# Mutations in a minibinder against lumazine protein

The target is lumazine protein from *Photobacterium phosphoreum*.

Target sequence: MFKGIVQGVGIIKKISKNDDTQRHGITFPKDILDSVEKDTVMLVNGCSVTVVRITGDVVYFDIDQAINTTTFRKLEVGNKVNLEVRPGFGSLLGKGALTGNIKGVATVDNITEEEDLLKVYIKIPKDLIENISSEDHIGINGVSNSIEEVSNDIICINYPKNLSITTNLGTLETGSEVNVETLNVSNEW

Starting binder sequence: DEKEIKKLKKKIEKVRKKMLKLMVKFLKTTSDKEKAKLTAKINKKMDKIYDLAVEIGKLLGDPPKFYVQALENILRDFEKLAAEVAAQ

Predicted structure:
Amino acid sequence: MFKGIVQGVGIIKKISKNDDTQRHGITFPKDILDSVEKDTVMLVNGCSVTVVRITGDVVYFDIDQAINTTTFRKLEVGNKVNLEVRPGFGSLLGKGALTGNIKGVATVDNITEEEDLLKVYIKIPKDLIENISSEDHIGINGVSNSIEEVSNDIICINYPKNLSITTNLGTLETGSEVNVETLNVSNEW
Amino acid sequence: DEKEIKKLKKKIEKVRKKMLKLMVKFLKTTSDKEKAKLTAKINKKMDKIYDLAVEIGKLLGDPPKFYVQALENILRDFEKLAAEVAAQ
């Protein structure tokens, strides 16, 4: 289980596009690079993806089934992406664990900064808002936090202000698209 | 491939059962030393389940799907066990 705590930020170096698939090459920070190998499943902006190749400090992922349900379709070279590699049992002991199952893409409605908080208002798609309540935990680009308020189809999340520096949340502006994970359990094995 | 996937799913279920027993012990003990020992054992079972789920995903052409499903099932199992232990 992933903690929903970003371990580092990667930078998109290369994107190769085919019909329904894309290969993303992402420059990794050294400490995260040392933790990955081919076939590692990890979170990139909260989405579970598999490492297909590593060349130097660039880690490659093939995005096929997630291309239409995540922000990957619109990412560009130079964009920052949140990284988390290592699931563990300890993550189950806190609230807000993530699995990397992105339920959809939402849009930032507004961002305000206060003394210790980054307040992010997100317009949630109609099909997802039904399963969302205040005080629930939600993953936004792989950052797990409790929901402060729900008003119609807009949620407010109060992030610790340091996450504007340690994650890609600091790059968000009105109209930015973000990956959303709400926890849902499947009976399929 | 269908036969191999079924075999791998059976292996996952065996490991899951052992892991659930360890999780119950973890939830019931008050010893920090015993919790740390159980955490290490549970992580080894989780790693095995993750590896098996990745292998199933490779056979089906979508490694993240089955890995994600394994994580969701583990989360649900733990939450259910925690609620049951808390109710006692």
């Amino acid at each position: 289980m992933f903690k929903g705590i970003v371990q580092g930020v990667g930078i998109i170096k290369k994107i190769s596009k085919n019909d329904d698939t894309q290969r993303h090459g992402i420059t990794f920070p050294k400490d995260i690079l040392d933790s990955v190998e081919k076939d590692t499943v990890m979170l990139v902006n909260g989405c579970s993806v598999t490492v297909v190749r590593i060349t130097g400090d660039v880690v490659y992922f093939d995005i096929d089934q997630a291309i239409n349900t995540t922000t990957f379709r619109k990412l560009e070279v130079g964009n920052k992406v949140n990284l988390e590699v290592r699931p563990g049992f300890g993550s189950l002991l806190g609230k807000g664990a993530l699995t990397g199952n992105i339920k959809g893409v939402a849009t930032v409605d507004n961002i305000t900064e206060e003394e210790d908080l980054l307040k992010v208002y997100i317009k949630i798609p109609k099909d997802l808002i039904e399963n969302i309540s205040s005080e629930d935990h939600i993953g936004i680009n792989g950052v797990s936090n409790s929901i402060e308020e729900v008003s119609n189809d807009i949620i407010c999340i109060n992030y610790p202000k340091n996450l504007s520096i340690t994650t890609n949340l600091g790059t968000l502006e009105t109209g930015s698209e973000v990956n959303v994970e709400t926890l849902n359990v499947s009976n399929e094995w | 491939d269908e036969k191999e996937i079924k075999k791998l799913k059976k292996k996952i279920e065996k490991v899951r059962k052992k892991m659930l027993k360890l999780m119950v012990k973890f939830l019931k003990t008050t010893s920090d030393k015993e919790k740390a020992k159980l955490t290490a054992k549970i992580n080894k079972k989780m790693d095995k389940i993750y590896d098996l789920a990745v292998e199933i995903g490779k056979l089906l052409g979508d490694p993240p799907k089955f890995y994600v499903q394994a994580l969701e099932n583990i989360l649900r199992d733990f939450e259910k066990l925690a609620a049951e232990v808390a109710a006692q």

All structures and binding effects described here are computed predictions, not measurements.

## I42V and N73W

The binder mutations I42V and N73W leave computed binding about the same. Valine trims a carbon from a helix 2 side chain, and tryptophan replaces a small amide on helix 3. Neither the mutant nor the start has a reliable position on the target, so contacts cannot be assigned. The start remains the parent, the best design so far, from which the next mutant is made.

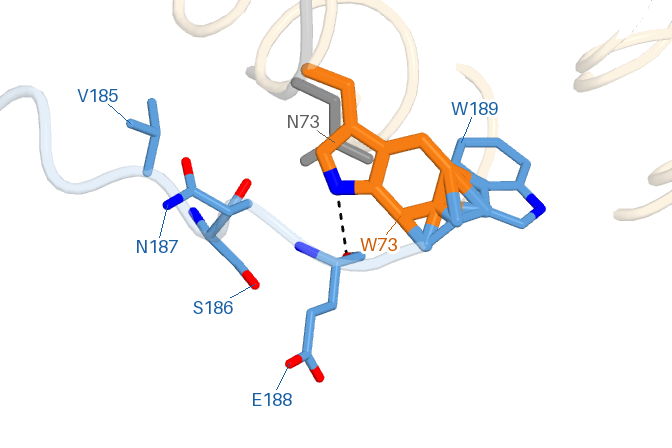
Binder mutation N73W with target residues V185 to W189, showing the old side chain in gray, the new one in orange and the target residues in blue. Here and below, any dashes link polar atoms that lie close in one sampled model; the discussion ignores those that don't recur across predictions.

## V68Y and Q69G

Together, V68Y and Q69G are computed to be roughly neutral. One helix 3 position gains an aromatic ring while its neighbor loses its side chain, which generally makes a helix more flexible. The binder's placement stays uncertain, and neither mutation is kept.

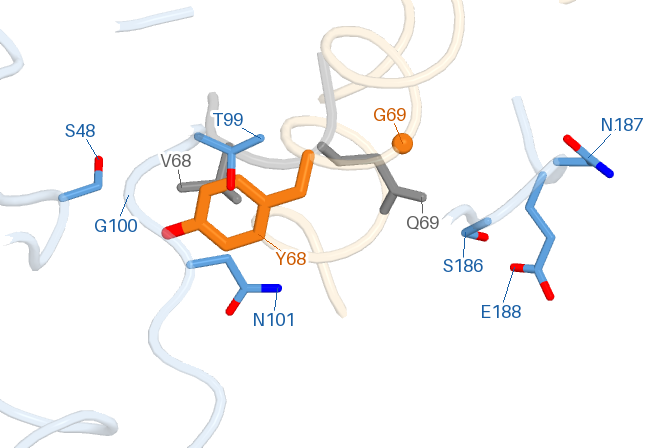
Binder mutations V68Y and Q69G with target residues including S48, T99, N101 and E188.

## M46T, P64I and Y67M

The combination of M46T, P64I and Y67M is predicted to weaken binding. Helix 2 trades a long nonpolar side chain for a short polar one, and helix 3 loses a proline and an aromatic ring. Without a dependable model of either complex, the loss is unexplained. The parent is retained.

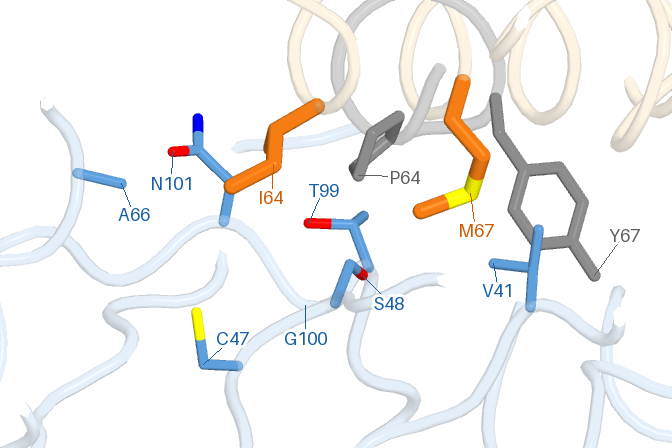
Binder mutations P64I and Y67M with target residues including V41, S48, T99 and N101.

## P64S

P64S makes little difference to computed binding. Serine frees the backbone near the start of helix 3 and offers a hydroxyl, but the binder still finds no well-defined site. The mutation is not kept.

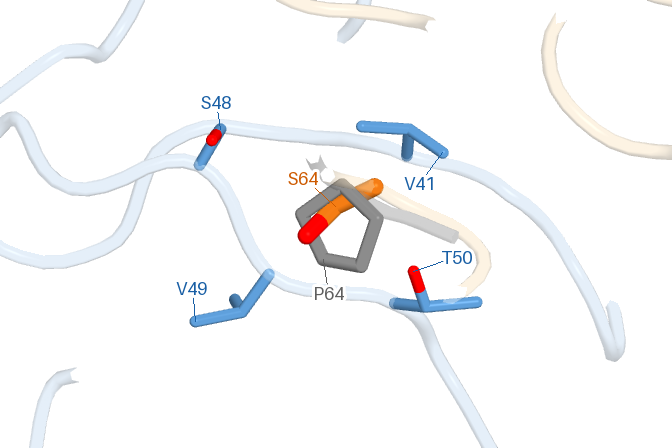
Binder mutation P64S with target V41, S48, V49 and T50.

## T39F, L71F and E72N

The mutant carrying T39F, L71F and E72N is expected neither to help nor to hurt appreciably. It adds a phenyl ring to each of helices 2 and 3 and removes a negative charge. The extra aromatic surface does not settle where the binder sits, and the parent stands.

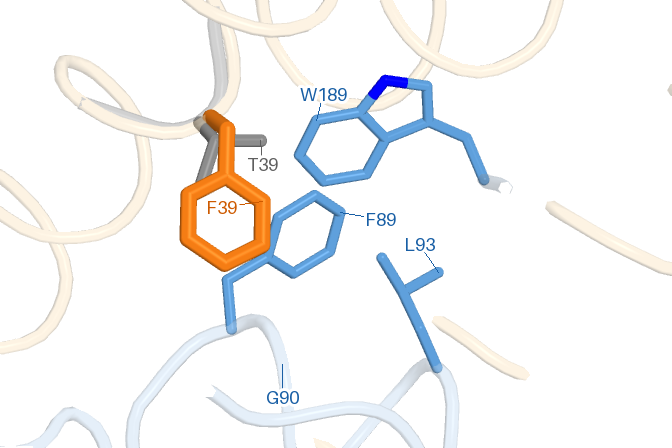
Binder mutation T39F, with the old binder laid onto the new pose, alongside target F89, G90, L93 and W189.

## F26V, I42Y and N73Y

With F26V, I42Y and N73Y, computed binding goes down. Helix 1 loses a ring, while helices 2 and 3 each gain a tyrosine. The modelled complexes are too uncertain to show which change is responsible, and all are discarded.

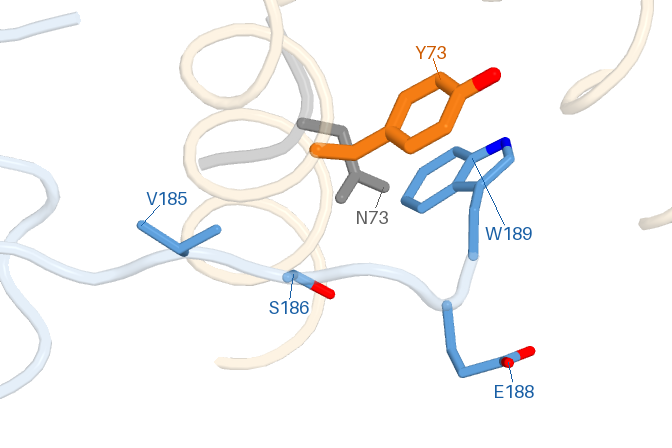
Binder mutation N73Y with target V185, S186, E188 and W189.

## Y67T, A70Y and L71S

Y67T, A70Y and L71S are together computed to be slightly unfavorable. They move a tyrosine about one turn along helix 3 and leave small hydroxyl side chains at 67 and 71. No trustworthy contacts account for the dip, and the parent is unchanged.

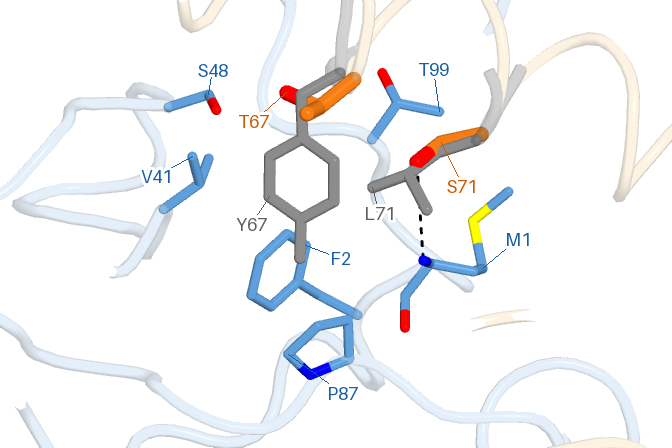
Binder mutations L71S and Y67T with target residues including M1, F2, V41 and T99.

## P64S, Q69D and L71Q

Computed binding holds about level with P64S, Q69D and L71Q. All make helix 3 more polar, adding a hydroxyl, a carboxylate and an amide, respectively. The binding mode remains unresolved, and the mutant is set aside.

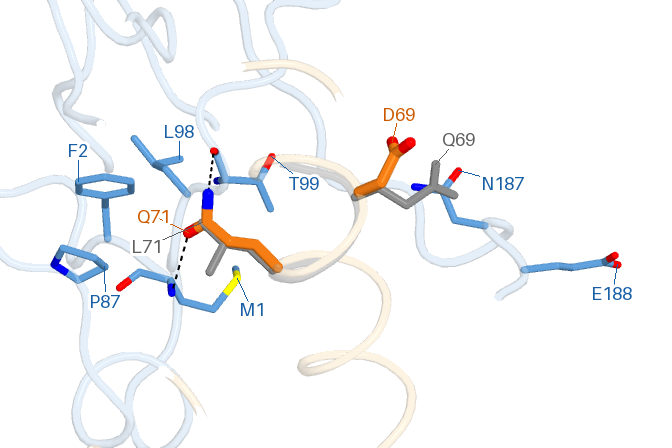
Binder mutations L71Q and Q69D with target residues including M1, F2, T99 and E188.

## N43L and A70Y

Pairing N43L with A70Y is expected to hurt binding. Leucine removes a hydrogen-bonding amide from helix 2, and tyrosine adds bulk to helix 3. Neither complex is defined well enough to suggest a cause, so the start continues as parent.

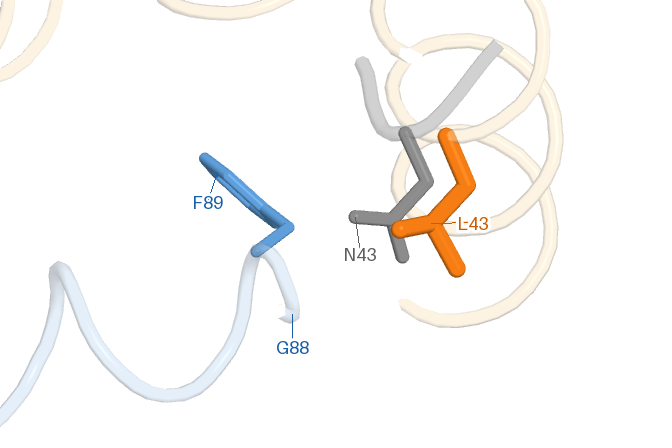
Binder mutation N43L with target G88 and F89.

## L71M, E79L and A83E

The combination of L71M, E79L and A83E, all on helix 3, is predicted to strengthen binding. The binder now takes a well-defined position. Its M71 lies against target M1 and T99, its L79 meets target V185, and its E83 makes no lasting contact.

A flexible methionine may adapt to this surface better than leucine does, and leucine at 79 is a more natural partner for a valine than glutamate is. Either could anchor the helix, but their effects are not separated. This mutant becomes the parent.

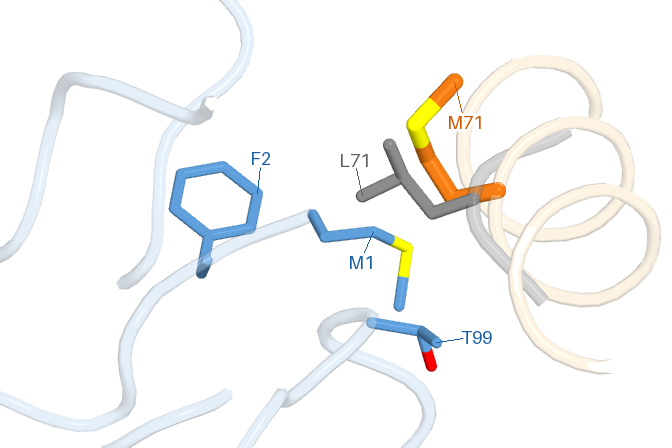
Binder mutation L71M with target M1, F2 and T99.

## V54Y and L75F

V54Y with L75F is computed to be unfavorable. In the parent, V54 on helix 2 only grazes target D39 and V41, whereas L75 on helix 3 nestles among target M1, L92 and L183. With aromatic rings at both positions, the binder loses its defined placement.

The nonpolar site that accommodates leucine may be too tight for phenylalanine, although tyrosine could also obstruct the approach of helix 2. Both mutations are dropped.

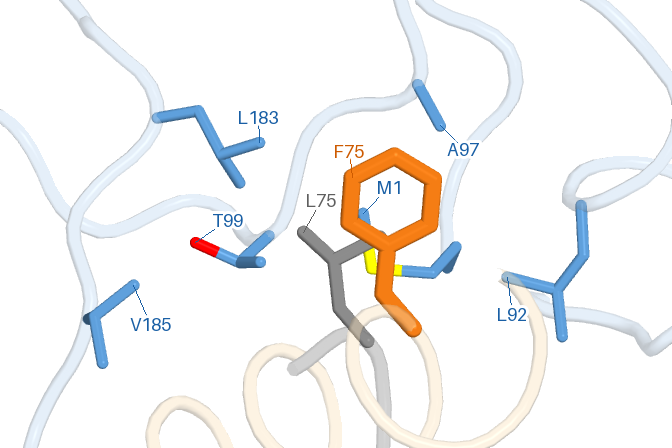
Binder mutation L75F with target residues including M1, L92, L183 and V185.

## V68L, F78V and K80I

On introducing V68L, F78V and K80I into helix 3, computed binding goes down. The parent's V68 rests against target N101, its F78 covers target F89 and L92, and its K80 has no regular partner. The mutant can no longer be placed reliably.

Valine at 78 is plausibly too short to reach the hydrophobic patch, but the larger residue at 68 or the lost charge at 80 may contribute. The parent is retained.

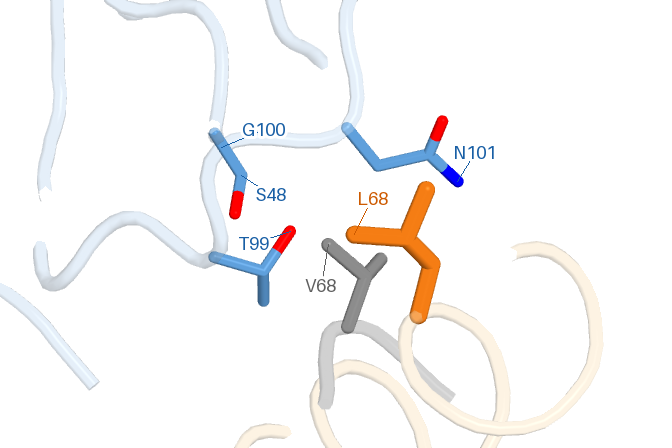
Binder mutation V68L with target S48, T99, G100 and N101.

## V24K, I56L and P64S

As a set, V24K, I56L and P64S are expected to help. Positions 24 on helix 1 and 56 on helix 2 have no persistent target contact before or after. At 64, proline's packing against target S48, V49 and T50 gives way to a hydrogen bond from serine to T50. Binder M71 also gains contact with target P87.

The new bond is an appealing explanation, though the other mutations could act through the binder's fold. P64S alone is neutral in the starting design, so any benefit from it probably depends on context, such as a helix already seated on the target. All three mutations are carried forward.

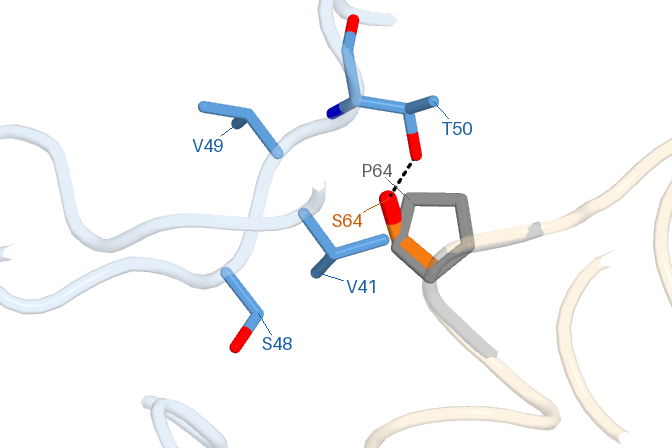
Binder mutation P64S alongside target V41, S48, V49 and T50.

## N43D and Y67H

N43D and Y67H together are predicted to strengthen binding greatly. On helix 2, aspartate hydrogen-bonds to the backbone of target F89, as asparagine does in the parent. On helix 3, histidine keeps tyrosine's contact with target V41 but gives up target F2.

These contacts do not explain so large a gain. A carboxylate may accept a stronger hydrogen bond from a backbone NH, or the smaller ring may fit more easily beside V41, but neither idea is tested alone. The double mutant becomes the parent.

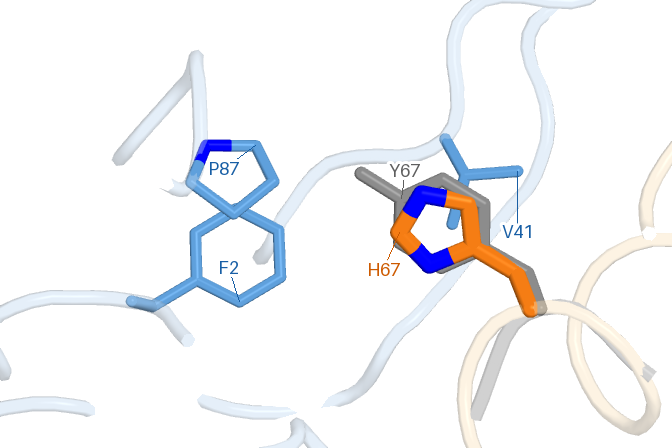
Binder mutation Y67H with target F2, V41 and P87.

## E4K and Y50F

With E4K and Y50F, computed binding goes up. Position 4 on helix 1 reverses its charge without engaging the target. At 50 on helix 2, the ring stays against target P87 but loses the hydroxyl that bonds to the backbone of target M1. Binder M46 also loses contact with target L92.

The gain therefore comes despite lost interactions. A partly buried hydroxyl may cost more to strip of water than its hydrogen bond repays, or the charge reversal may act indirectly. Both mutations pass into the parent.

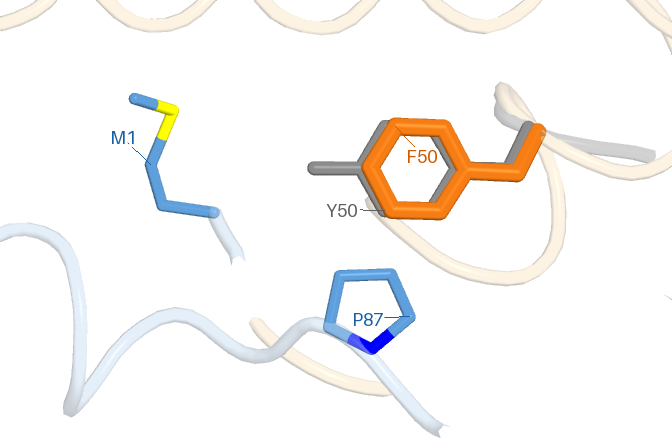
Binder mutation Y50F with target M1 and P87.

## M71I

M71I is computed to be about neutral. Isoleucine on helix 3 touches the same target residues as methionine: M1, F2, P87 and T99. Binder I12, A53 and F66 gain contact with target W189, to no net predicted benefit. The site seems to accept either a flexible or a branched nonpolar side chain in this background, and the parent keeps M71.

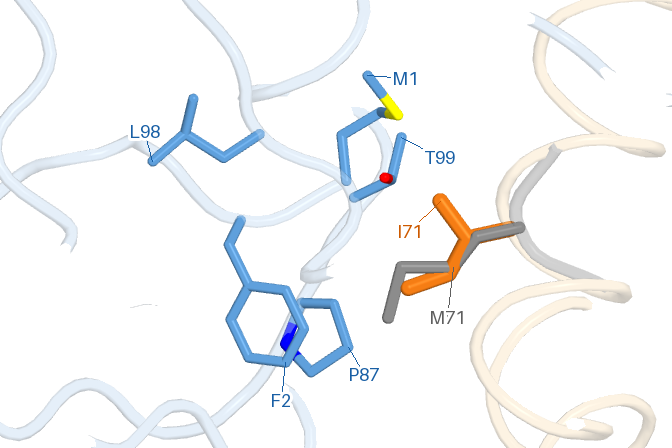
Binder mutation M71I with target M1, F2, P87, L98 and T99.

## F78W

F78W is expected to help slightly. Both rings reach from helix 3 to target F89, L92 and L93, but tryptophan also hydrogen-bonds to the backbone of L92. Binder L75 picks up a contact with target V185.

The indole appears to suit a hydrophobic patch with a backbone carbonyl at its edge, since it offers both a broad face and an NH donor. W78 is carried forward.

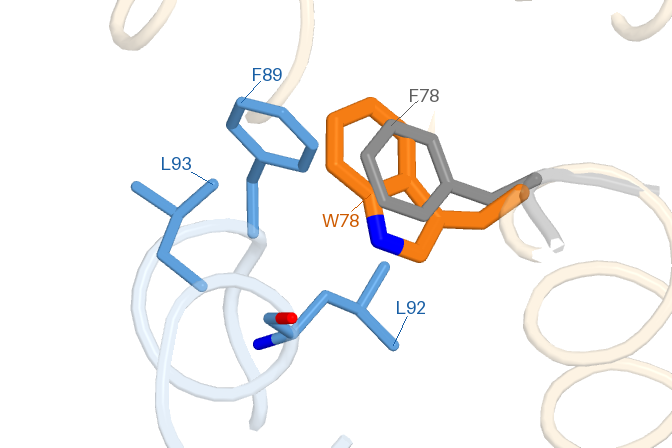
Binder mutation F78W with target F89, L92 and L93.

## E13K and W78F

Combining E13K with the reversion W78F leaves computed binding essentially unchanged. Position 13 on helix 1 has no stable target partner with either charge. Phenylalanine at 78 still covers target F89, L92 and L93 but cannot make the backbone hydrogen bond. Binder M46, E72 and L75 lose their packing against target G88, T99 and M1, respectively, and binder D62 comes near the like-charged target D64.

These changes do not explain the level result. E13K may compensate, or tryptophan's advantage may be too small to show here. The parent is retained.

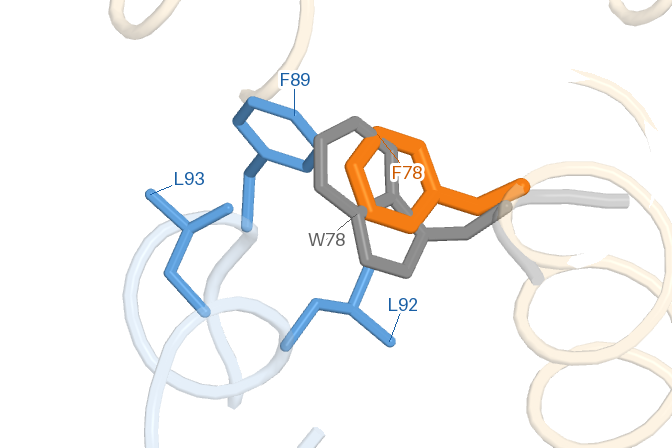
Binder mutation W78F with target F89, L92 and L93.

## The final design

The best design overall is the parent produced by F78W. It carries E4K, V24K, N43D, Y50F, I56L, P64S, Y67H, L71M, F78W, E79L and A83E. Its predicted binding is far stronger than that of the start, and its interface is modelled with confidence.

Final binder sequence: DEKKIKKLKKKIEKVRKKMLKLMKKFLKTTSDKEKAKLTAKIDKKMDKIFDLAVELGKLLGDPSKFHVQAMENILRDWLKLAEEVAAQ

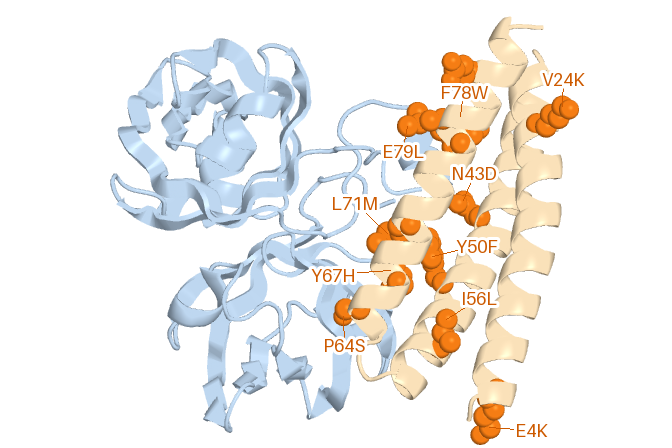
The whole final complex, with the target in pale blue, the binder in pale orange and the side chains that differ from the start as orange spheres.

## What the target wants from a binder

The predictions favor a nonpolar stripe along binder helix 3. Methionine or isoleucine at 71 fits against target M1, F2 and T99. Leucine at 75 meets target M1, L92, L183 and V185, and leucine at 79 adds to the cover of V185. An aromatic ring at 78 lies on target F89, L92 and L93, with a slight preference for tryptophan. From the other helices, binder M23, F26, T39, I42 and M46 surround target F89, while F50 rests on target P87.

Around this core, the favored designs place polar side chains: aspartate at 43 for the backbone of target F89, serine at 64 for target T50, and histidine at 67 beside target V41. Each enters the design with other mutations, so its own share is uncertain. In the final model, binder K58 also forms a salt bridge with target D39, and binder E72 hydrogen-bonds to target N101.

The predictions disfavor the combinations that put aromatic bulk at 54 and 75, or that shrink 78 to valine while altering 68 and 80, as both cost the binder its defined placement. Scattering large rings over a poorly seated binder brings no computed gain. A side chain's fit to its particular patch appears to matter more than added bulk or additional contacts.